Interviewer: The target is a helix-turn-helix domain-containing protein from Candidatus Ornithospirochaeta, possibly just one domain of it: MEERTTSLRHRIPTEKRQECLKLFEQGYGYKKTAQLAGLNTYTVREYKRRFAAGDNSWAYRGGITV

The starting binder is an antibody Fv, numbered sequentially along each chain: VH: EVHLLESGGNLVQPGGSLRLSCAASGFTLSKYDSSWVRQAPGKGLEWVSGVDSKTGSTDYADAVKGRFTITRDNSKNTLYLQMNSLRAEDTAIYYCAKIDDIKGLYVMTSWGQGTLVTVSS VL: DIQMTQSPSSLSASVGDRVTITCQASQDIDDFLAWYQQKPGKAPELRIYDADTLHTGVPSRFSGSGSGTDFTFTISSLQPEDIATYYCQQDLMRVWTFGPGTKVDIK

Predicted starting complex, target first:
Amino acid sequence: MEERTTSLRHRIPTEKRQECLKLFEQGYGYKKTAQLAGLNTYTVREYKRRFAAGDNSWAYRGGITV
Amino acid sequence: EVHLLESGGNLVQPGGSLRLSCAASGFTLSKYDSSWVRQAPGKGLEWVSGVDSKTGSTDYADAVKGRFTITRDNSKNTLYLQMNSLRAEDTAIYYCAKIDDIKGLYVMTSWGQGTLVTVSS
Amino acid sequence: DIQMTQSPSSLSASVGDRVTITCQASQDIDDFLAWYQQKPGKAPELRIYDADTLHTGVPSRFSGSGSGTDFTFTISSLQPEDIATYYCQQDLMRVWTFGPGTKVDIK
Repeated sequence: MEERTTSLRHRIPTEKRQECLKLFEQGYGYKKTAQLAGLNTYTVREYKRRFAAGDNSWAYRGGITV
Repeated sequence: EVHLLESGGNLVQPGGSLRLSCAASGFTLSKYDSSWVRQAPGKGLEWVSGVDSKTGSTDYADAVKGRFTITRDNSKNTLYLQMNSLRAEDTAIYYCAKIDDIKGLYVMTSWGQGTLVTVSS
Repeated sequence: DIQMTQSPSSLSASVGDRVTITCQASQDIDDFLAWYQQKPGKAPELRIYDADTLHTGVPSRFSGSGSGTDFTFTISSLQPEDIATYYCQQDLMRVWTFGPGTKVDIK
């Protein structure tokens, strides 16, 4: 539903997304990366899928506030 | 009960066209990624085409690019595969499959029974 | 495209035997690996996803292991209803690809 500014609406911080990218570039799998970054495993799995497809945009984009 | 039913398989000559249908019941087709997978007689499984439920984006195996088109009709809860310029190597049972999006998975959790396409001169 | 291979192409074993099938990816696919069972004359059915996680309702005699490029599917005690062809599938990158299959029969 409509939320103006709540923790439920906040996107994962850019620095955590960039941490995932660096770990992937170092050869880490998504499960270990999620553990190290303190993120939900399914979220990081999707980042890994995009990374493998050559799409790193998820790590650099500033959030789009919804 | 999730159920997928393929139809439209037939015998056609090389160069011919067919449209396959996959009628979905027990779930809303547009909420899930969907795929066509084929199996030549006595051979293994080959992914053919898929559609992303969120973006509507489509993709195809190299062997069928430019000849096959995957589409959905959400009002009929039906997935289609338009097959043009058919070749003998397209002879196969064609399955449609539902991808249960257990976040980050692209695995086919429900399959139809398949429809046979035979391309022979 | 990521190419998938499987070994052996076929095998025969006795009821109660441990059966091991391998799958290899042409590049690192992390844990993005599923196993399907296709019984004769029927559509495939998902058995394992994420390399090692059993799909709901799958008997515990089935298991999977591996990561990266080398994966193993094991049936700890083969049963008559396990006669099937088994396929691995990577779900890391489009285009999704399957291994060529391993046919399992009873002696």

Where does it sit?

Designer: On a largely helical, positively charged face that includes the target's Y30, K31, Y42, R45, K48, R49 and A52. All the structures and outcomes we discuss are computed, not measured. Each round mutates the best design so far, the parent.

Interviewer: First comes light-chain D50V/D52Q, in CDR-L2. D50 hydrogen-bonds to target Y30 and salt-bridges R45, while D52 grazes target K31. How does it fare?

Designer: Far worse in the prediction, with no reliable pose. Removing two negative charges beside a basic surface is the likely cause.

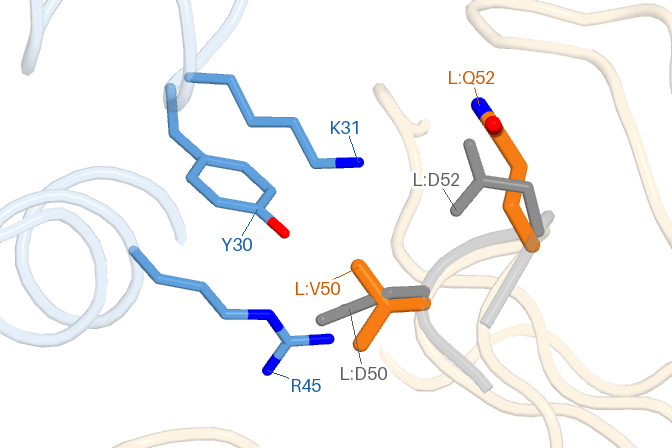
Light-chain D50V/D52Q overlaid on the parent's pose near target Y30, K31 and R45, with old side chains gray, new ones orange and target residues blue. Only one of the repeated predictions is pictured each time, with dashes for its possible hydrogen bonds; the text follows the consensus of the predictions, so the two can differ.

Interviewer: Heavy-chain K103L changes a CDR-H3 lysine that brushes target Y42 and R45. Where does it stand?

Designer: Ahead in the model, so it becomes the parent. Leucine rests against target Y42, though heavy-chain L105 loosens from R45. A hydrocarbon probably suits the ring, and a positive charge near the arginine is gone.

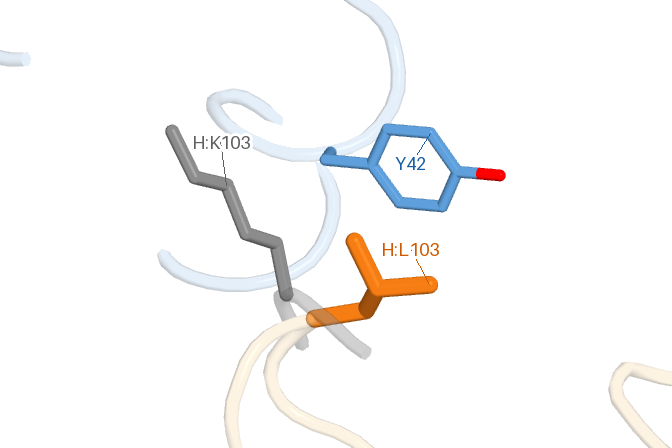
Heavy-chain K103L beside target Y42.

Interviewer: Would you order light-chain F32Y/L92Y? F32, in CDR-L1, nestles among target Y30, R45, K48 and R49. L92, in CDR-L3, touches target A52 and makes a backbone hydrogen bond to R49.

Designer: No, predicted binding drops sharply, and the pose is uncertain. Either tyrosine might crowd the interface.

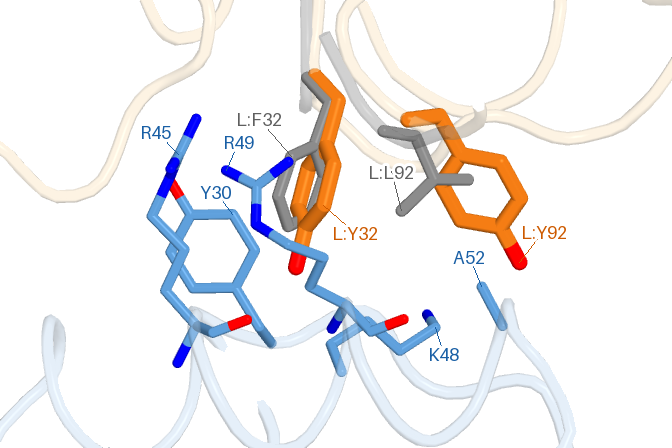
Light-chain F32Y/L92Y overlaid on the parent's pose near target Y30, R45, K48, R49 and A52.

Interviewer: How does heavy-chain K54D fare? That CDR-H2 lysine has no steady target contact.

Designer: It is predicted to do much worse. Aspartate has no steady contact either, so the contacts don't explain it.

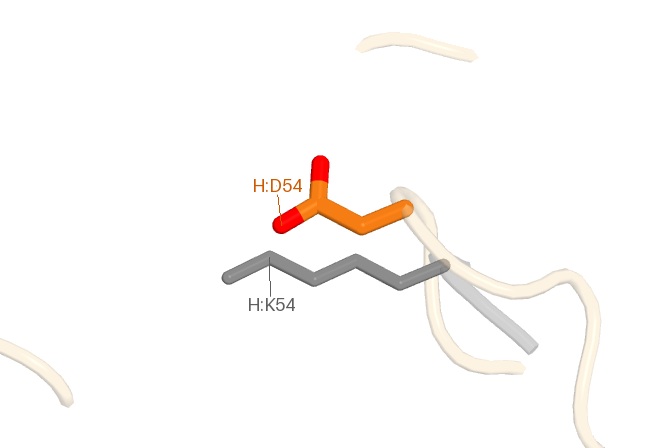
Heavy-chain K54D, with no target residue close enough to draw.

Interviewer: Where does heavy-chain L103F/L105M stand? L103 lies against target Y42, and L105 skims R45 and R49.

Designer: Behind the parent, as computed. Phenylalanine keeps the Y42 contact and methionine leans on R45, but light-chain D91 loses its salt bridge to that arginine. Light-chain D31 also leaves target Y30, and light-chain D50 trades a backbone hydrogen bond to target K31 for a salt bridge. The new side chains may disturb the neighbouring polar contacts.

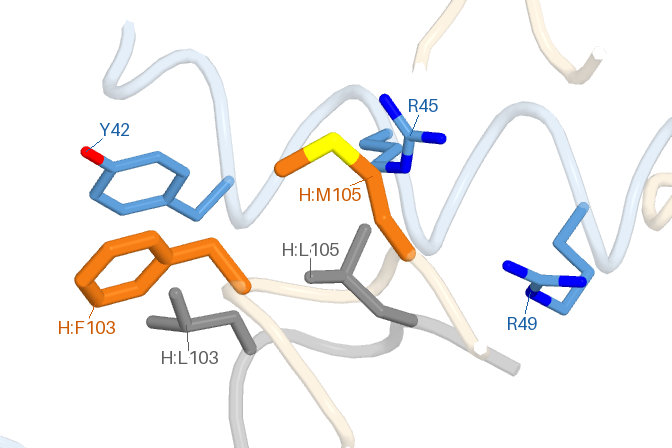
Heavy-chain L103F/L105M near target Y42, R45 and R49.

Interviewer: Next is heavy-chain L103I with light-chain D30N/D31S. L103 meets target Y42. D30 touches target G29 and Y30, hydrogen-bonds to Y30's backbone and salt-bridges K48. D31 touches target Y30 and pairs with K31. Better or worse?

Designer: Expected binding falls steeply, with no dependable pose. Losing both CDR-L1 charges may matter, but no single mutation can be blamed.

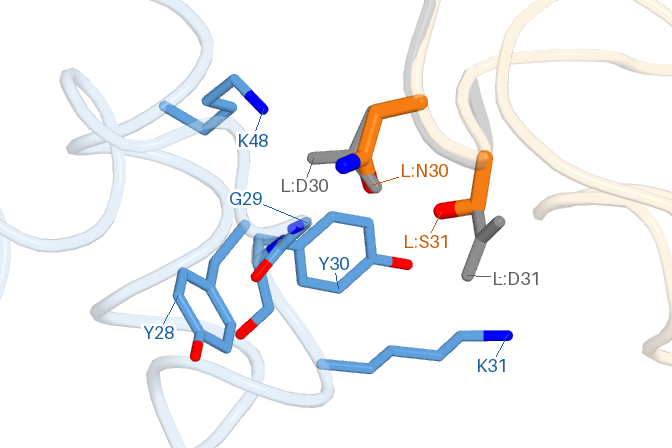
Light-chain D30N/D31S overlaid on the parent's pose near target Y28, G29, Y30, K31 and K48.

Interviewer: How about light-chain D31Y/D52E? Both aspartates salt-bridge target K31 in this parent, and D31 also touches Y30.

Designer: It fares worse in the model. Tyrosine lies against target Y30 and K31 without a salt bridge, while glutamate keeps its own. Light-chain D50 loses its backbone hydrogen bond to K31, so the extra bulk may shift the local fit.

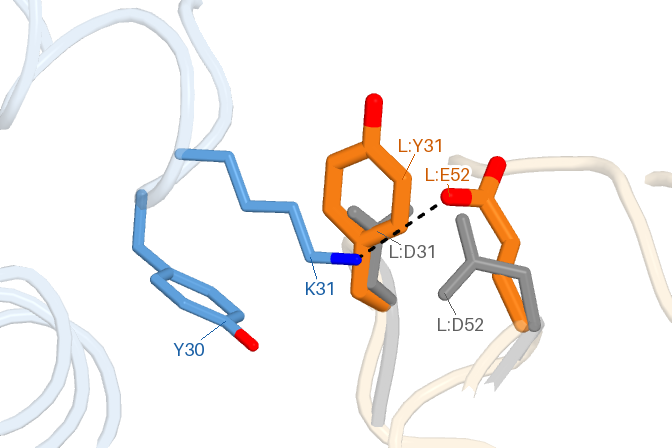
Light-chain D31Y/D52E beside target Y30 and K31.

Interviewer: Now heavy-chain G104D with light-chain F32Y/D52E. G104's backbone hydrogen-bonds to target R45 and R49, F32 sits among target Y30, R45, K48 and R49, and D52 pairs with K31. Where does that land?

Designer: Far behind, and the prediction cannot place it reliably. F32Y and D52E have each appeared in another losing variant, but nothing here separates the three.

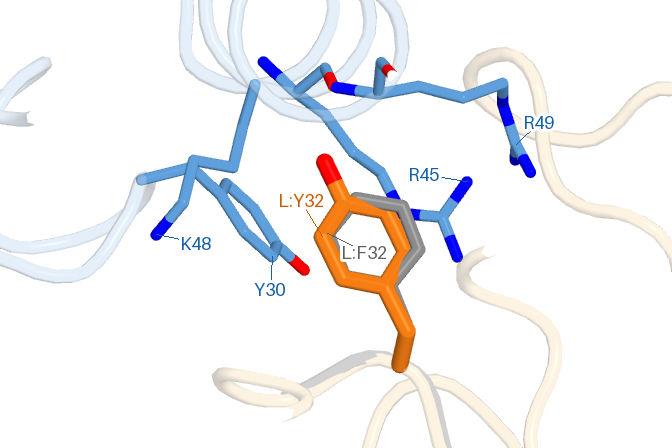
Light-chain F32Y overlaid on the parent's pose among target Y30, R45, K48 and R49.

Interviewer: Is light-chain D91P worth ordering? That CDR-L3 aspartate salt-bridges target R45 and R49, with a backbone hydrogen bond to R49 too.

Designer: No, modelled binding is much weaker and the pose is unresolved. Proline removes the charge and constrains the backbone, and either could undo the hold on those arginines.

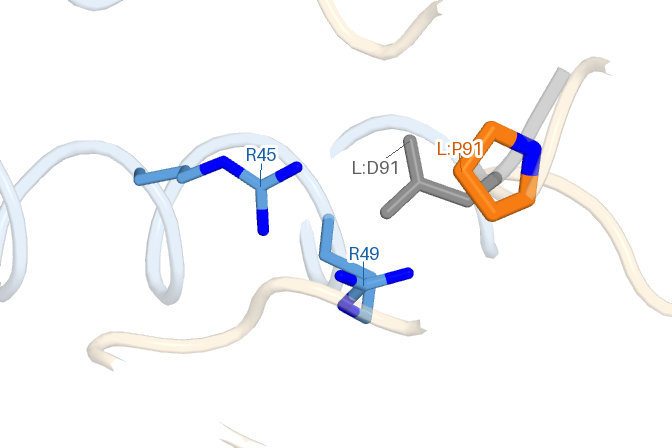
Light-chain D91P overlaid on the parent's pose near target R45 and R49.

Interviewer: How does heavy-chain G104A fare, given glycine's backbone bonds to target R45 and R49?

Designer: About equally, by prediction, and the parent stays. Alanine keeps only the R45 bond, while heavy-chain L105 settles against R45, perhaps compensating.

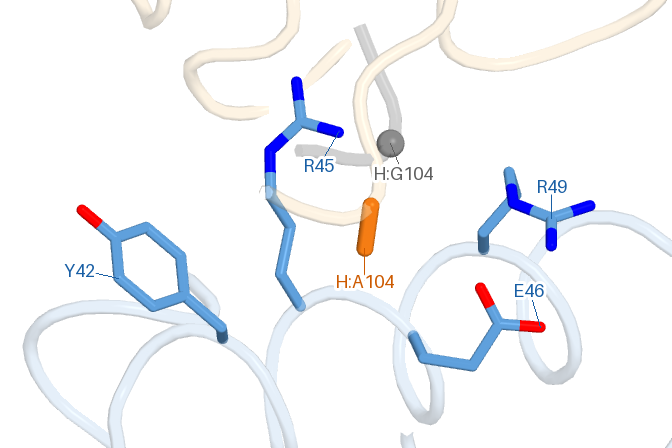
Heavy-chain G104A near target Y42, R45, E46 and R49.

Interviewer: Light-chain F32G removes the ring between target Y30, R45, K48 and R49. Where does it stand?

Designer: Far behind in the model, with no trustworthy pose. The ring probably supplies an important surface for the tyrosine and the long basic side chains to rest on.

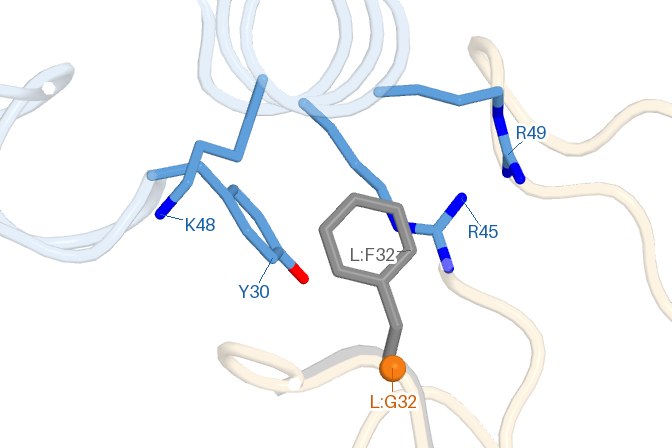
Light-chain F32G overlaid on the parent's pose among target Y30, R45, K48 and R49.

Interviewer: Take heavy-chain L103V/Y106S with light-chain D30L. L103 contacts target Y42, Y106 lies against R49, and D30 holds G29, Y30 and K48. What happens to binding?

Designer: It is predicted to drop heavily, leaving the placement unclear. Two side chains shrink and a charge disappears, so several losses may add up.

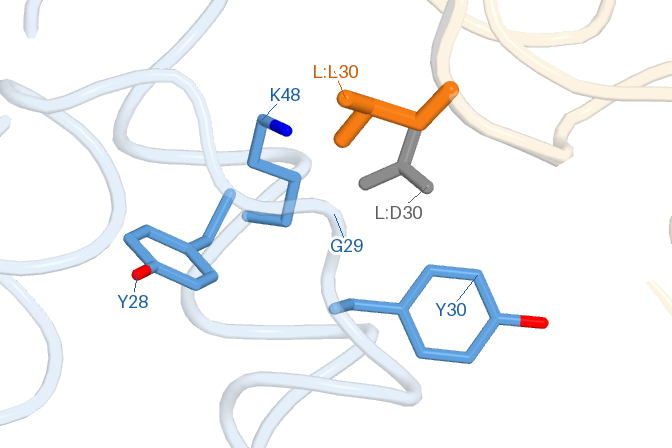
Light-chain D30L overlaid on the parent's pose near target Y28, G29, Y30 and K48.

Interviewer: And heavy-chain G104W with light-chain F32M? Both original residues engage target R45 and R49, and F32 also meets Y30 and K48.

Designer: That fares far worse computationally, without a convincing pose. Tryptophan may not fit where glycine does, and methionine lacks phenylalanine's flat face.

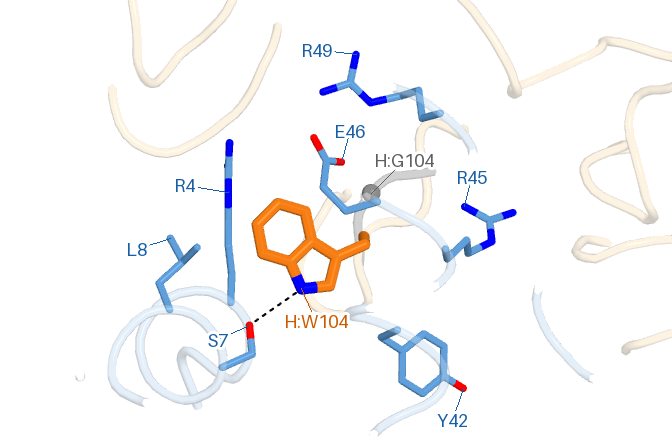
Heavy-chain G104W near target R4, S7, L8, Y42, R45, E46 and R49.

Interviewer: Where does heavy-chain L105N with light-chain L92W come out? L105 lightly contacts target R45 and R49, while L92 touches A52 and bonds to R49 through the backbone.

Designer: A long way behind, as modelled, and the pose is doubtful. Both variants with an aromatic at light-chain 92 lose badly, which suggests limited room, though each carries another mutation.

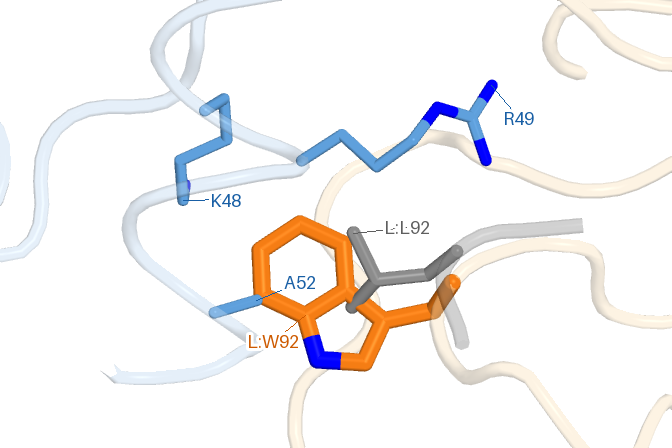
Light-chain L92W overlaid on the parent's pose near target K48, R49 and A52.

Interviewer: Would you order light-chain M93R/V95P, in CDR-L3? M93 touches target A52, and V95 makes no steady contact.

Designer: Yes, predicted binding improves, making this the parent. Neither new residue steadily touches the target, but light-chain L92 now rests against target R49, and heavy-chain L105 against R45. The loop may be better shaped, though I can't credit either mutation alone.

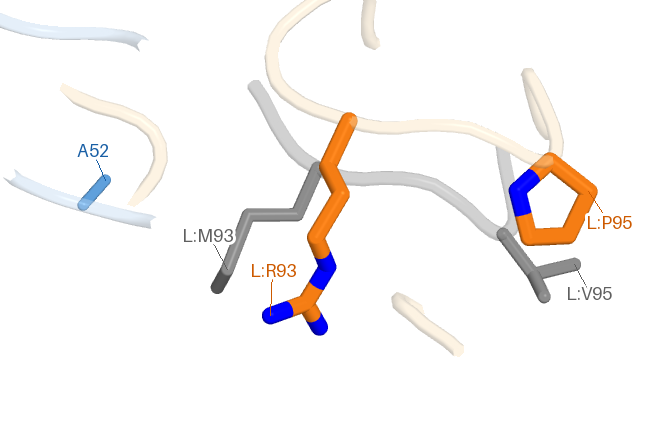
Light-chain M93R/V95P near target A52.

Interviewer: How does light-chain D52E fare by itself? The aspartate salt-bridges target K31.

Designer: Much worse, the model says. Glutamate keeps the bridge, but light-chain L92 loses its packing against target R49. The longer side chain might shift the binder, although the contacts hardly explain so large a drop.

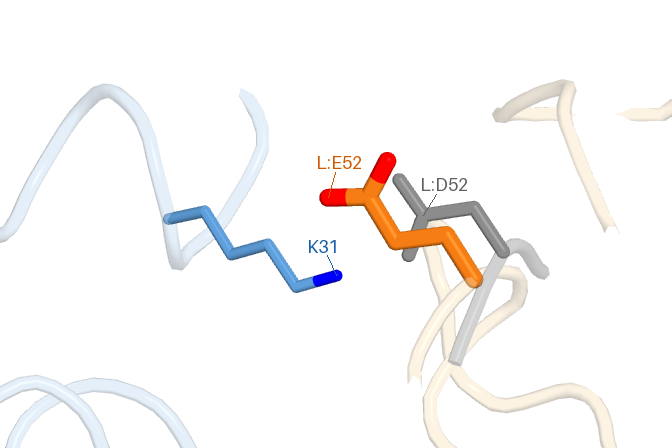
Light-chain D52E beside target K31.

Interviewer: Consider heavy-chain I99S/D101K with light-chain D31S. The two CDR-H3 residues have no steady contact, while D31 touches target Y30 and salt-bridges K31. Where does it stand?

Designer: Ahead in the prediction, so all three carry forward. S99 and K101 still make no steady contact. Light-chain S31 keeps only target Y30, and light-chain D50 gains a hydrogen bond to target Y42, possibly through a small repositioning. D31S also appears in an earlier loser, so its own effect is unknown, but that salt bridge seems dispensable here.

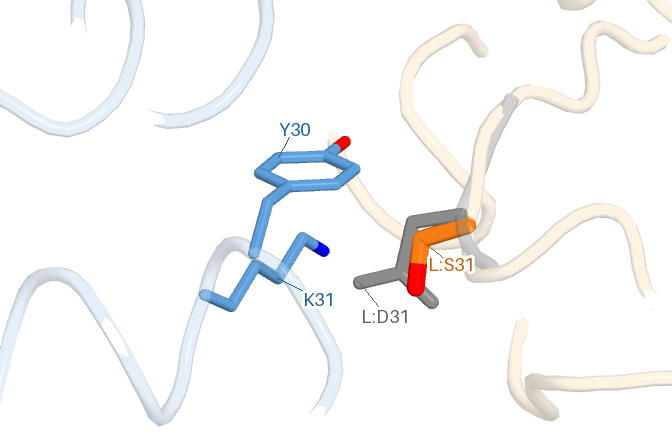
Light-chain D31S beside target Y30 and K31.

Interviewer: What about heavy-chain L105M/Y106H with light-chain S31G? L105 grazes target Y42 and R45, Y106 lies against R49, and S31 touches Y30.

Designer: Computed binding drops. Methionine contacts target R45 and glycine makes a backbone hydrogen bond to Y30, but histidine hardly reaches R49. Light-chain D50 loses its Y42 bond and light-chain L92 its R49 packing. Thinner cover over R49 may contribute.

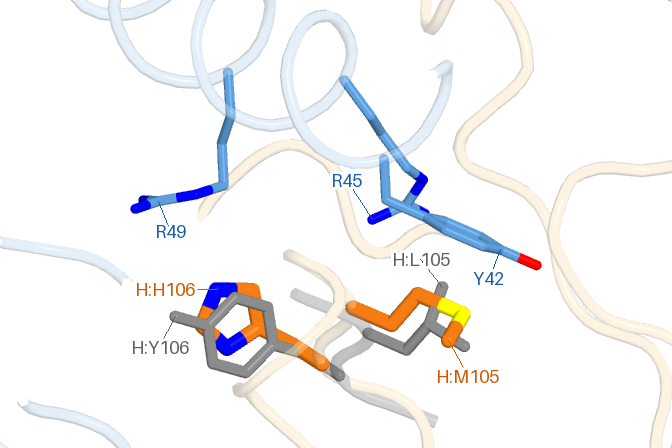
Heavy-chain L105M/Y106H near target Y42, R45 and R49.

Interviewer: Which design is best overall?

Designer: The one with heavy-chain I99S/D101K/K103L and light-chain D31S/M93R/V95P. It is predicted to bind far better than the start, with a confidently modelled interface: VH: EVHLLESGGNLVQPGGSLRLSCAASGFTLSKYDSSWVRQAPGKGLEWVSGVDSKTGSTDYADAVKGRFTITRDNSKNTLYLQMNSLRAEDTAIYYCAKSDKILGLYVMTSWGQGTLVTVSS VL: DIQMTQSPSSLSASVGDRVTITCQASQDIDSFLAWYQQKPGKAPELRIYDADTLHTGVPSRFSGSGSGTDFTFTISSLQPEDIATYYCQQDLRRPWTFGPGTKVDIK

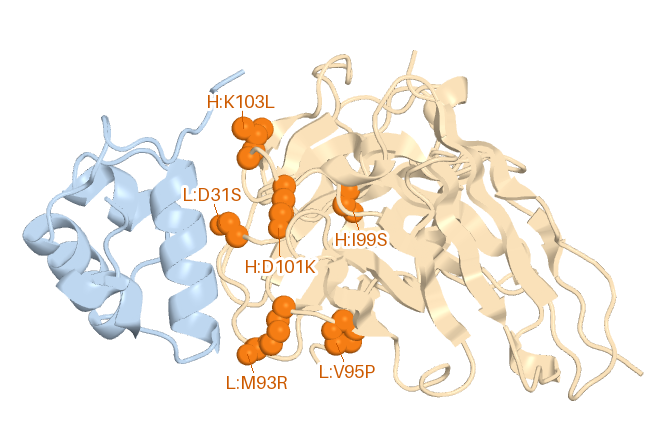
The final complex, with the target pale blue, the binder pale orange and side chains that differ from the start as orange spheres.

Interviewer: So what does this target want?

Designer: The predictions favor well-placed aspartates around an aromatic ring. Light-chain D30 pairs with target K48, D52 with K31, and D50 and D91 with R45. Light-chain F32 sits among target Y30, R45, K48 and R49. Heavy-chain Y106 and light-chain L92 cover target R49, and a small residue at heavy-chain 104 keeps backbone bonding to R45. At heavy-chain 103, near target Y42, leucine beats lysine.

They disfavor removing the light-chain F32 ring, putting proline at light-chain 91 or lengthening light-chain D52. On weaker evidence from combined mutations, they also disfavor neutralizing light-chain D30 or D50 and adding bulk at light-chain 92 or heavy-chain 104. Even on this basic face, extra negative charge is no general remedy: heavy-chain K54D is predicted to hurt badly, while every improving round leaves the binder's net charge similar or is explained as readily by fit.